Client: My target is a DUF3630 family protein from Budviciaceae: MAKEIIVCGVSIKVKNSVSIYNQIASLNLDQSFSAIIDYLDEDLLQIEFNNGNIVDIGWYPSFDEQGAFIIHTISDNNWDQPHAKFTTRNSTDLITLLKQSITMASA

The starting binder is a nanobody: QLQLVESGGGLVQAGGSLRLSCTASGSADSMGWFRQGPGKEREFVAYIVSPIGSRYYADSVKGRFTISRDNAKNTLYLQMNSLKSEDTAVYYCAAFIDDEEFEEVWGKGTRVTVSS

Folding the sequences together gives this model.
């Protein structure tokens, strides 16, 4: 069954999730990072799928204006060798990469 | 239905180079390369993200592989330099269509074997 979540103001469909942690539903990426930096830590979004896969977004280093979003796609709980890892400071890319990571993980 | 056809795989000695191509039957939003080595899960290699065209690479291939795209020919390329035995895998072209259901399309793959 698909769920709908809001990420940075964008509605995203998520198939096959068993849990969703989302702290960035209303995060405004039109603002500068300095304006929103108090919201940017390592625990922004995590989706666990029924097949055991995980999609995770954090900002690294926490609260650092020179940091970046990292999107991980994890299988077999293997954070040392993720299936995919994207580092970006681009807000449009973040949403696109998230959608694609969800599609890959929910398979 | 969008279709992807990879080509350019083969046998190459370590340190060598190989160029993969992927021709799409139509337009796609984002395109990229993934690979599956012997006994391993499929993993990300390189990606061009729409609409900006930003390029992303797996840490294991940064500095050695270059992804590029010719939109007029609907063709995606992967230039692989300084090949290592660890690069031995079936390489898959992938395309993503950003619609209500987030469609993904995969090619059949092309095999790359890097001999020591």
């Amino acid at each position: 069954m698909a769920k709908e979540i809001i990420v940075c103001g964008v509605s995203i469909k998520v198939k096959n999730s068993v849990s969703i942690y989302n702290q960035i539903a209303s995060l405004n990426l039109d603002q500068s990072f300095s304006a929103i930096i108090d919201y940017l830590d390592e625990d922004l979004l995590q989706i666990e799928f029924n097949n055991g896969n995980i999609v995770d977004i954090g900002w690294y280093p926490s609260f650092d204006e020179q940091g970046a979003f990292i999107i991980h796609t994890i299988s077999d709980n293997n954070w040392d060798q993720p299936h995919a890892k994207f580092t970006t400071r681009n807000s449009t890319d973040l949403i696109t990469l998230l959608k694609q990571s969800i599609t890959m993980a929910s398979a | 239905q969008l279709q992807l056809v990879e080509s350019g795989g083969g046998l190459v000695q370590a340190g060598g180079s190989l160029r993969l191509s992927c021709t799409a039957s139509g337009s796609a939003d984002s395109m990229g390369w993934f690979r599956q080595g012997p006994g391993k899960e499929r993993e990300f290699v390189a990606y061009i993200v729409s609409p900006i065209g930003s390029r992303y690479y797996a840490d294991s291939v940064k500095g050695r592989f270059t992804i590029s795209r010719d939109n007029a020919k609907n063709t995606l390329y992967l230039q692989m330099n300084s090949l290592k035995s660890e690069d031995t895998a079936v390489y898959y072209c992938a395309a993503f269509i950003d619609d209500e259901e987030f469609e993904e399309v995969w090619g059949k793959g092309t095999r790359v074997t890097v001999s020591s």

How does it sit?

Consultant: All structures and binding outcomes here are computed predictions, not measurements. Numbering runs sequentially along each chain.

The binder's Tyr47, Val49 and Tyr56 cover a patch where the target's strand residues Phe86 and Thr88 meet its helix residues Asp93, Thr96 and Leu97. Binder Ser54 and Tyr56 hydrogen-bond to that aspartate, and binder Phe44 pairs backbones with target His83. The binder's Phe34, Phe96, Phe102 and Glu104 lie farther along the helix, while its Asp59, Asp98 and Glu101 form salt bridges with target lysines.

Client: Does leucine in place of the binder's Asp29 reduce binding?

Consultant: Yes, it reduces predicted binding. Neither residue keeps a steady hold on the target, so the contacts don't explain the loss.

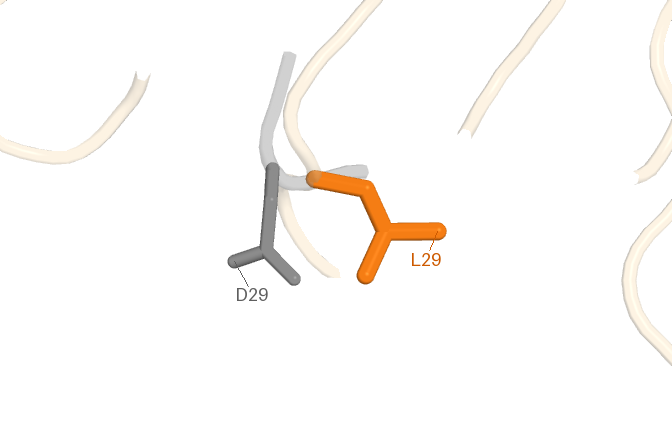
Leucine in place of Asp29, with the old side chain gray and the new orange; target residues, blue in close-ups, are too distant to appear. The close-ups each come from a single predicted structure, whose polar contacts are dashed; only those that persist from model to model count as bonds in the text.

Client: Would glycine in place of Ser30 hurt how the binder sticks?

Consultant: Yes, it's predicted to hurt. Serine only grazes target Thr96, and glycine has no lasting contact. Binder Phe96 gains packing against target Lys99, but binder Tyr47 loses its hydrogen bond to target Gln100. Glycine may loosen the loop.

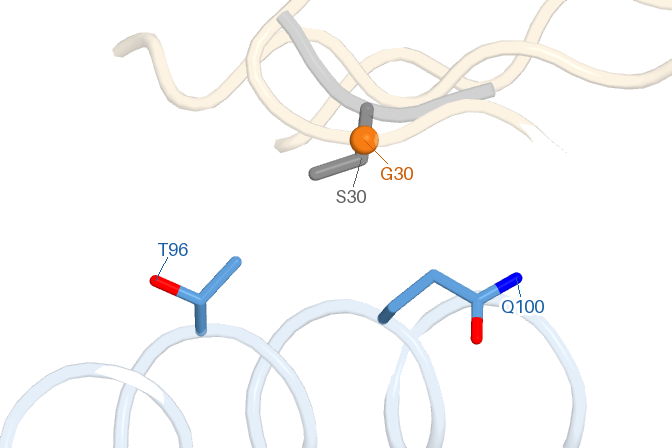
Glycine in place of Ser30, with target Thr96 and Gln100.

Client: Does serine in place of Ile52 give better affinity than the starting design has?

Consultant: Yes, better predicted affinity, making this variant the current lead. Isoleucine merely brushes target Asn90, Thr92 and Asp93, whereas serine hydrogen-bonds to Asp93. A small hydroxyl seems to suit this polar spot, even though the binder's Phe44 and Tyr47 lose their hydrogen bonds.

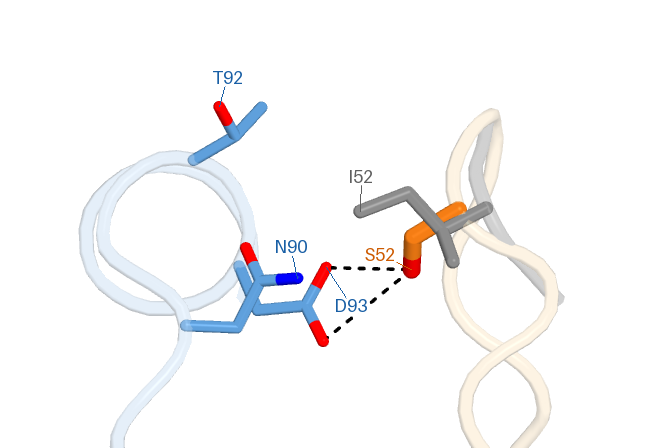
Serine in place of Ile52, with target Asn90, Thr92 and Asp93.

Client: Any binding benefit from glutamine in place of Phe102?

Consultant: No predicted benefit, no harm, and the lead stays. The ring rests against target Lys99 and Gln100, while glutamine skims Lys99 and Thr103. A salt bridge to target Lys13 also goes, but hydrogen bonds gained with target Ser75 and His83 may compensate.

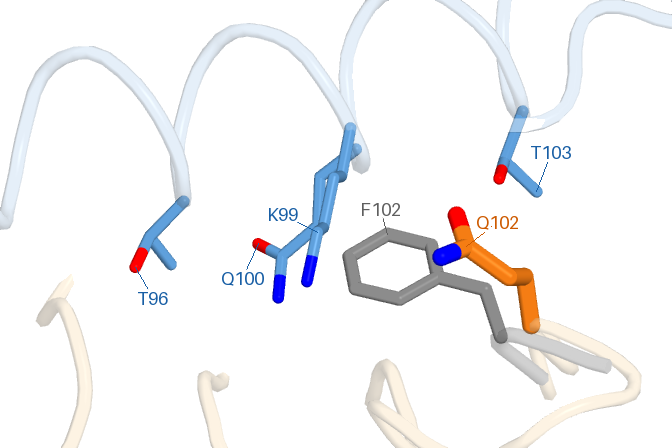
Glutamine in place of Phe102, with target Lys99, Gln100 and Thr103.

Client: Is proline in place of Ile97 enhancing, neutral or detrimental for affinity?

Consultant: Detrimental, as modelled. Neither residue steadily touches the target, but the binder's Asp98 and Phe102 both lose their hold on target Lys99. Proline restricts the backbone, so it may reshape the loop carrying them.

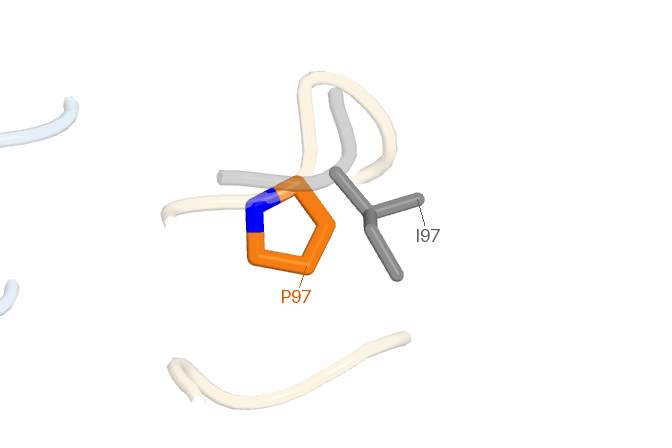
Proline in place of Ile97, with no target residue near enough to show.

Client: Do lysine in place of Ser30 and asparagine in place of Glu101 reduce binding?

Consultant: Yes, predicted binding falls sharply. Serine's light touch on target Thr96 and glutamate's salt bridge to target Lys13 disappear, and neither replacement finds a steady partner. Binder Asp98 and Phe102 also lose their hold on target Lys99. The blame can't be assigned to either mutation alone.

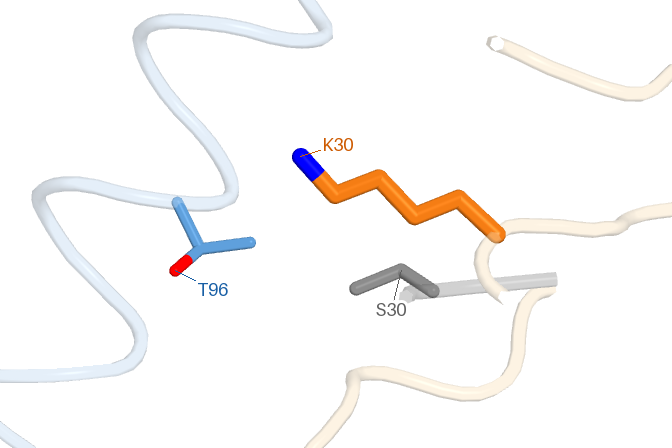
Lysine in place of Ser30, with target Thr96.

Client: Would valine in place of Asp98 hurt binding?

Consultant: Yes, it's expected to hurt. Aspartate forms a salt bridge with target Lys99, while uncharged valine makes no stable contact. Losing that charge pair probably outweighs the hydrogen bonds that binder Phe44 and Tyr47 regain.

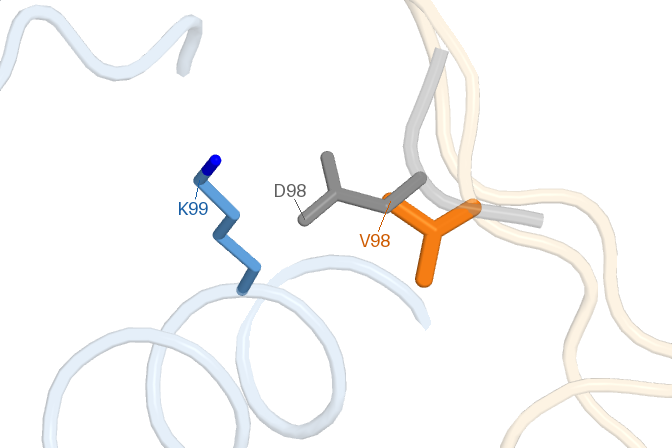
Valine in place of Asp98, with target Lys99.

Client: Do histidine in place of Val49 and arginine in place of Ser54 give better affinity than the current lead has?

Consultant: No, far poorer predicted affinity. In the lead, valine nestles against target Asp93, Thr96 and Leu97, and serine hydrogen-bonds to Asp93. The variant can't be placed reliably on the target, so crowding by the larger side chains is only a guess.

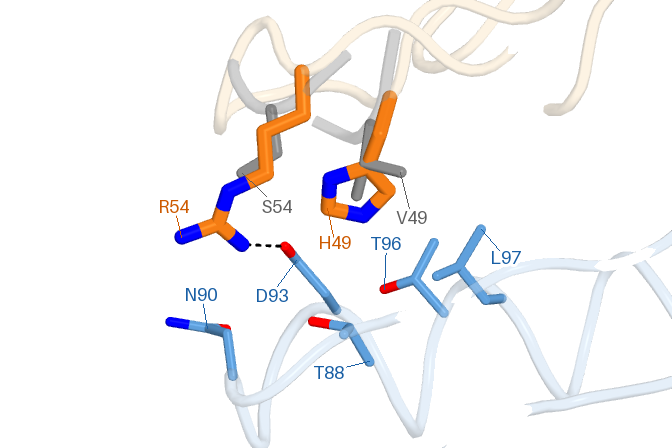
Histidine in place of Val49 and arginine in place of Ser54, with target Asp93, Thr96 and Leu97.

Client: Any benefit from threonine in place of Tyr47 with arginine in place of Tyr56?

Consultant: None. The pair is a large predicted liability. Tyr47's packing against target Leu97 and Gln100 dwindles to glancing contact. Arginine forms a salt bridge with target Asp93 and hydrogen-bonds to Thr88 and the Thr87 backbone, but lacks Tyr56's packing against target Phe86. The new polar links apparently can't replace the two rings.

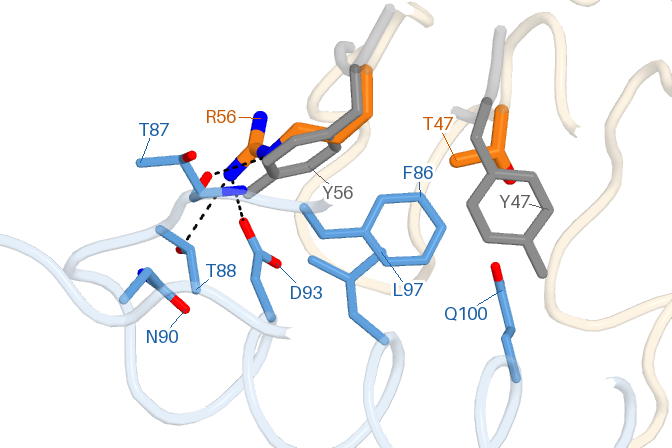
Threonine in place of Tyr47 and arginine in place of Tyr56, with target Phe86, Asp93, Leu97 and Gln100.

Client: How would you classify methionine in place of Tyr56: enhancing, neutral or detrimental?

Consultant: Detrimental to predicted affinity. Methionine still lies against target Phe86 and Leu97 but gives up tyrosine's packing and hydrogen bonds with target Thr88 and Asp93. That suggests hydrophobic contact is only part of this position's job.

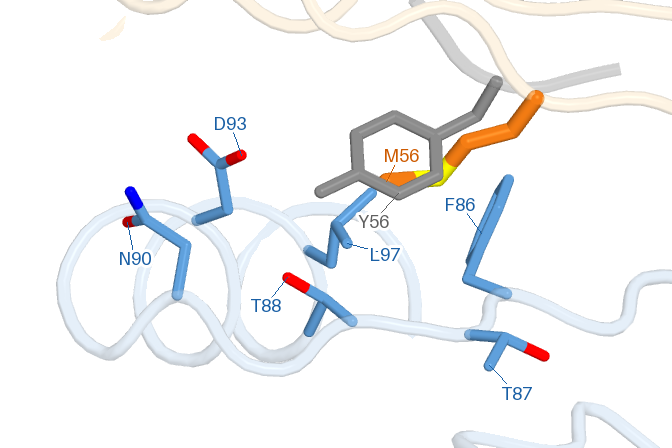
Methionine in place of Tyr56, with target Phe86, Thr88, Asp93 and Leu97.

Client: Do glutamine in place of Tyr56 and glutamate in place of Phe102 reduce binding?

Consultant: Yes, they reduce modelled binding. On the target, glutamine keeps Phe86 and bonds to the Thr87 backbone, but loses Thr88, Asp93 and Leu97. Glutamate adds a salt bridge to target Lys99 while dropping the ring's contact with Gln100. Binder Ser54 and Glu101 also lose their polar links, so the losses plausibly outweigh the gains.

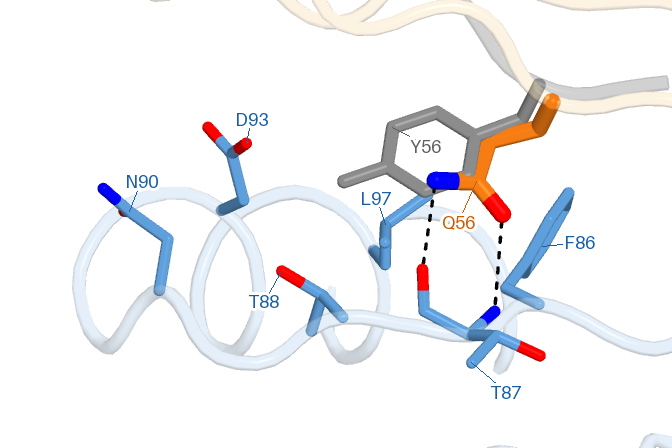
Glutamine in place of Tyr56, with target Phe86, Thr87, Thr88 and Asp93.

Client: Would leucine in place of Phe96 with glutamine in place of Phe102 hurt binding?

Consultant: No, it should help, actually, and both mutations join the lead. Leucine touches target Gln100 more lightly than phenylalanine does. Glutamine lies against target Lys13 and Lys99 and hydrogen-bonds to the Lys13 backbone. Binder Phe34 and Tyr47 now engage target Gln100, though binder Asp98 loses its salt bridge. Since the glutamine alone is neutral, leucine seems to make the difference in this pairing, perhaps by letting its neighbors settle.

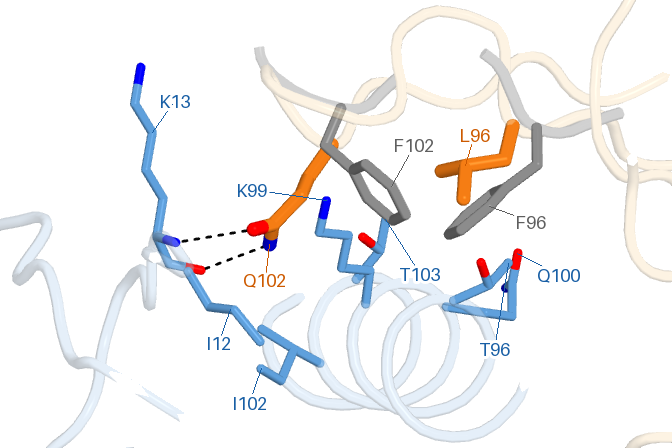
Leucine in place of Phe96 and glutamine in place of Phe102, with target Lys13, Lys99 and Gln100.

Client: Do threonine in place of Asp99 and aspartate in place of Glu101 improve on the current lead's affinity?

Consultant: No, predicted affinity is about equal, so neither is kept. Threonine loses Asp99's salt bridge and backbone hydrogen bond to target Lys99, but binder Asp98 takes over the bridge. The shorter acid at binder position 101 still reaches target Lys13. Both lysines stay paired, which may explain the tie.

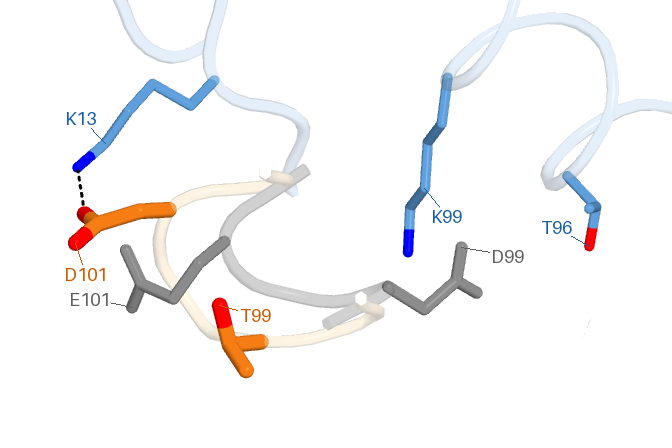
Threonine in place of Asp99 and aspartate in place of Glu101, with target Lys13 and Lys99.

Client: Any benefit from histidine in place of Val49 with tryptophan in place of Asp99?

Consultant: None. Together they're a severe predicted liability. Valine's fit against the target helix and aspartate's bridge to target Lys99 are exchanged for bulky rings, and no trustworthy binding arrangement emerges. Both variants with histidine here fare badly, but neither isolates it.

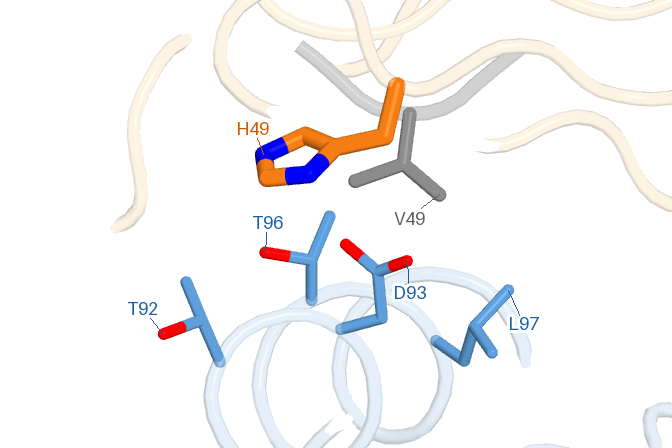
Histidine in place of Val49, with target Asp93, Thr96 and Leu97.

Client: Is valine in place of Tyr56 with tyrosine in place of Glu104 enhancing, neutral or detrimental?

Consultant: Strongly detrimental, by prediction. The complex is too uncertain to read new contacts from. Valine's side chain can't supply Tyr56's hydrogen bonds, a plausible cause, but replacing Glu104, which bonds to target Gln100 and leans on Thr103, may contribute.

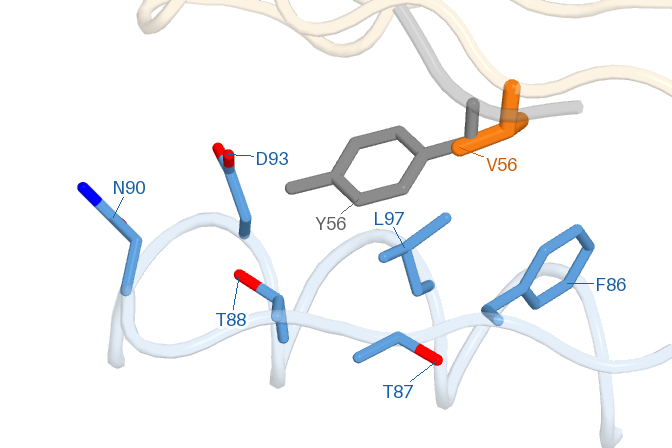
Valine in place of Tyr56, with target Phe86, Thr88, Asp93 and Leu97.

Client: Do aspartate in place of Glu100 and valine in place of Glu104 reduce binding?

Consultant: No, they increase predicted binding, and this becomes the current lead. The shortened acid brushes target Lys13 instead of Lys99. Valine gives up the hydrogen bond to target Gln100 but stays against Thr103, whose methyl group may suit it. Binder Tyr47 gains packing with target Phe86, as do binder Leu96 and Asp98 with target Lys99. Closer packing may explain the gain, though neither mutation earns separate credit.

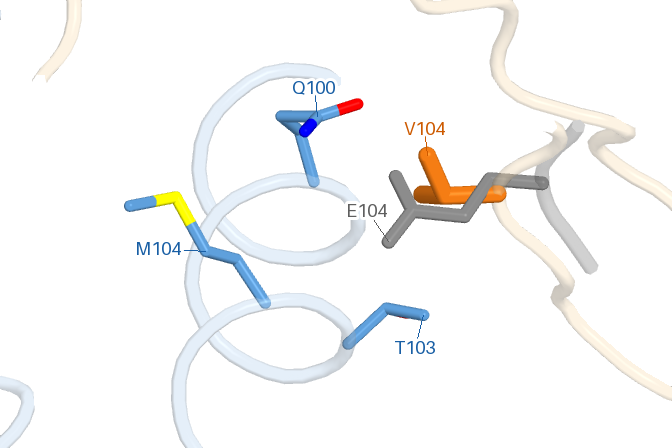
Valine in place of Glu104, with target Gln100, Thr103 and Met104.

Client: Would glutamate in place of Val49 hurt how the binder sticks?

Consultant: Yes, it's predicted to hurt badly, leaving no dependable placement on the target. Valine sits against target Asp93, Thr96 and Leu97. A longer, negative side chain would probably crowd that spot and repel the aspartate.

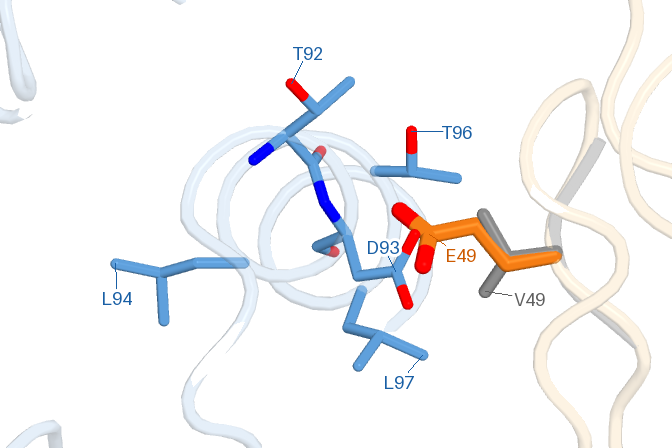
Glutamate in place of Val49, overlaid on the earlier design's pose, with target Asp93, Thr96 and Leu97.

Client: Do valine in place of Asp100 and glutamine in place of Glu101 give better affinity than the current lead has?

Consultant: No, computed affinity is about equal, and the lead stands. Valine grazes target Lys13 just as aspartate does. Glutamine loses the salt bridge to that lysine and only skims target Lys15, suggesting the bridge is dispensable here.

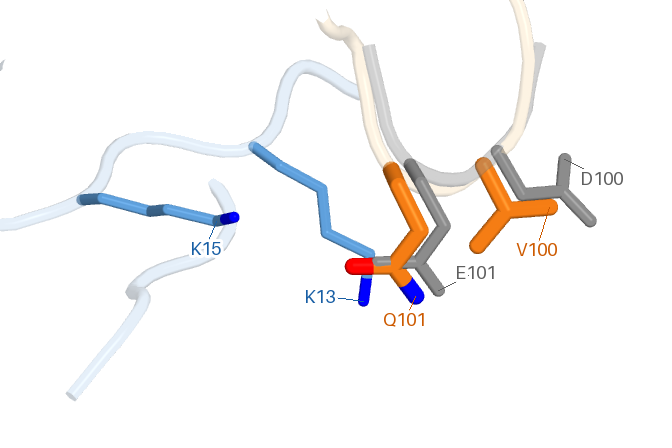
Valine in place of Asp100 and glutamine in place of Glu101, with target Lys13 and Lys15.

Client: Which design is best overall?

Consultant: The predictions favor this one: QLQLVESGGGLVQAGGSLRLSCTASGSADSMGWFRQGPGKEREFVAYIVSPSGSRYYADSVKGRFTISRDNAKNTLYLQMNSLKSEDTAVYYCAALIDDDEQEVVWGKGTRVTVSS

It carries serine in place of Ile52, leucine in place of Phe96, aspartate in place of Glu100, glutamine in place of Phe102 and valine in place of Glu104. Its predicted binding is far better than the starting design's, and its interface is modelled with confidence.

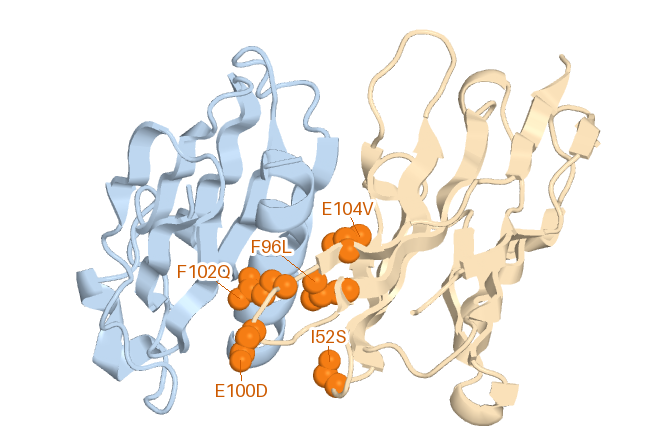
The final complex, with the target pale blue, the binder pale orange and the mutated side chains as orange spheres.

Client: What does this target want from a binder?

Consultant: The predictions favor close packing around the target's Phe86 and Leu97, edged with hydrogen bonds to its Asp93. On the binder, that means compact, nonpolar Val49, small hydroxyls at Ser52 and Ser54, and Tyr56, which supplies both ring and hydroxyl. Tyr47 also covers this patch, though it is never changed alone. The binder's Phe34, Phe44 and Asp59 contact target Met104, His83 and Lys85 respectively, but no variant tests them.

In the binder's long loop, the predictions favor an acid within reach of target Lys99, at position 98 or 99, and the combination of Leu96, Gln102 and Val104 along the target helix. Charge at binder positions 100 and 101 seems to matter less.

They disfavor glutamate, and possibly any bulky residue, at binder position 49, along with replacing Tyr56. They also caution against leucine at 29, glycine at 30 and proline at 97, even though those binder positions make little or no contact with the target.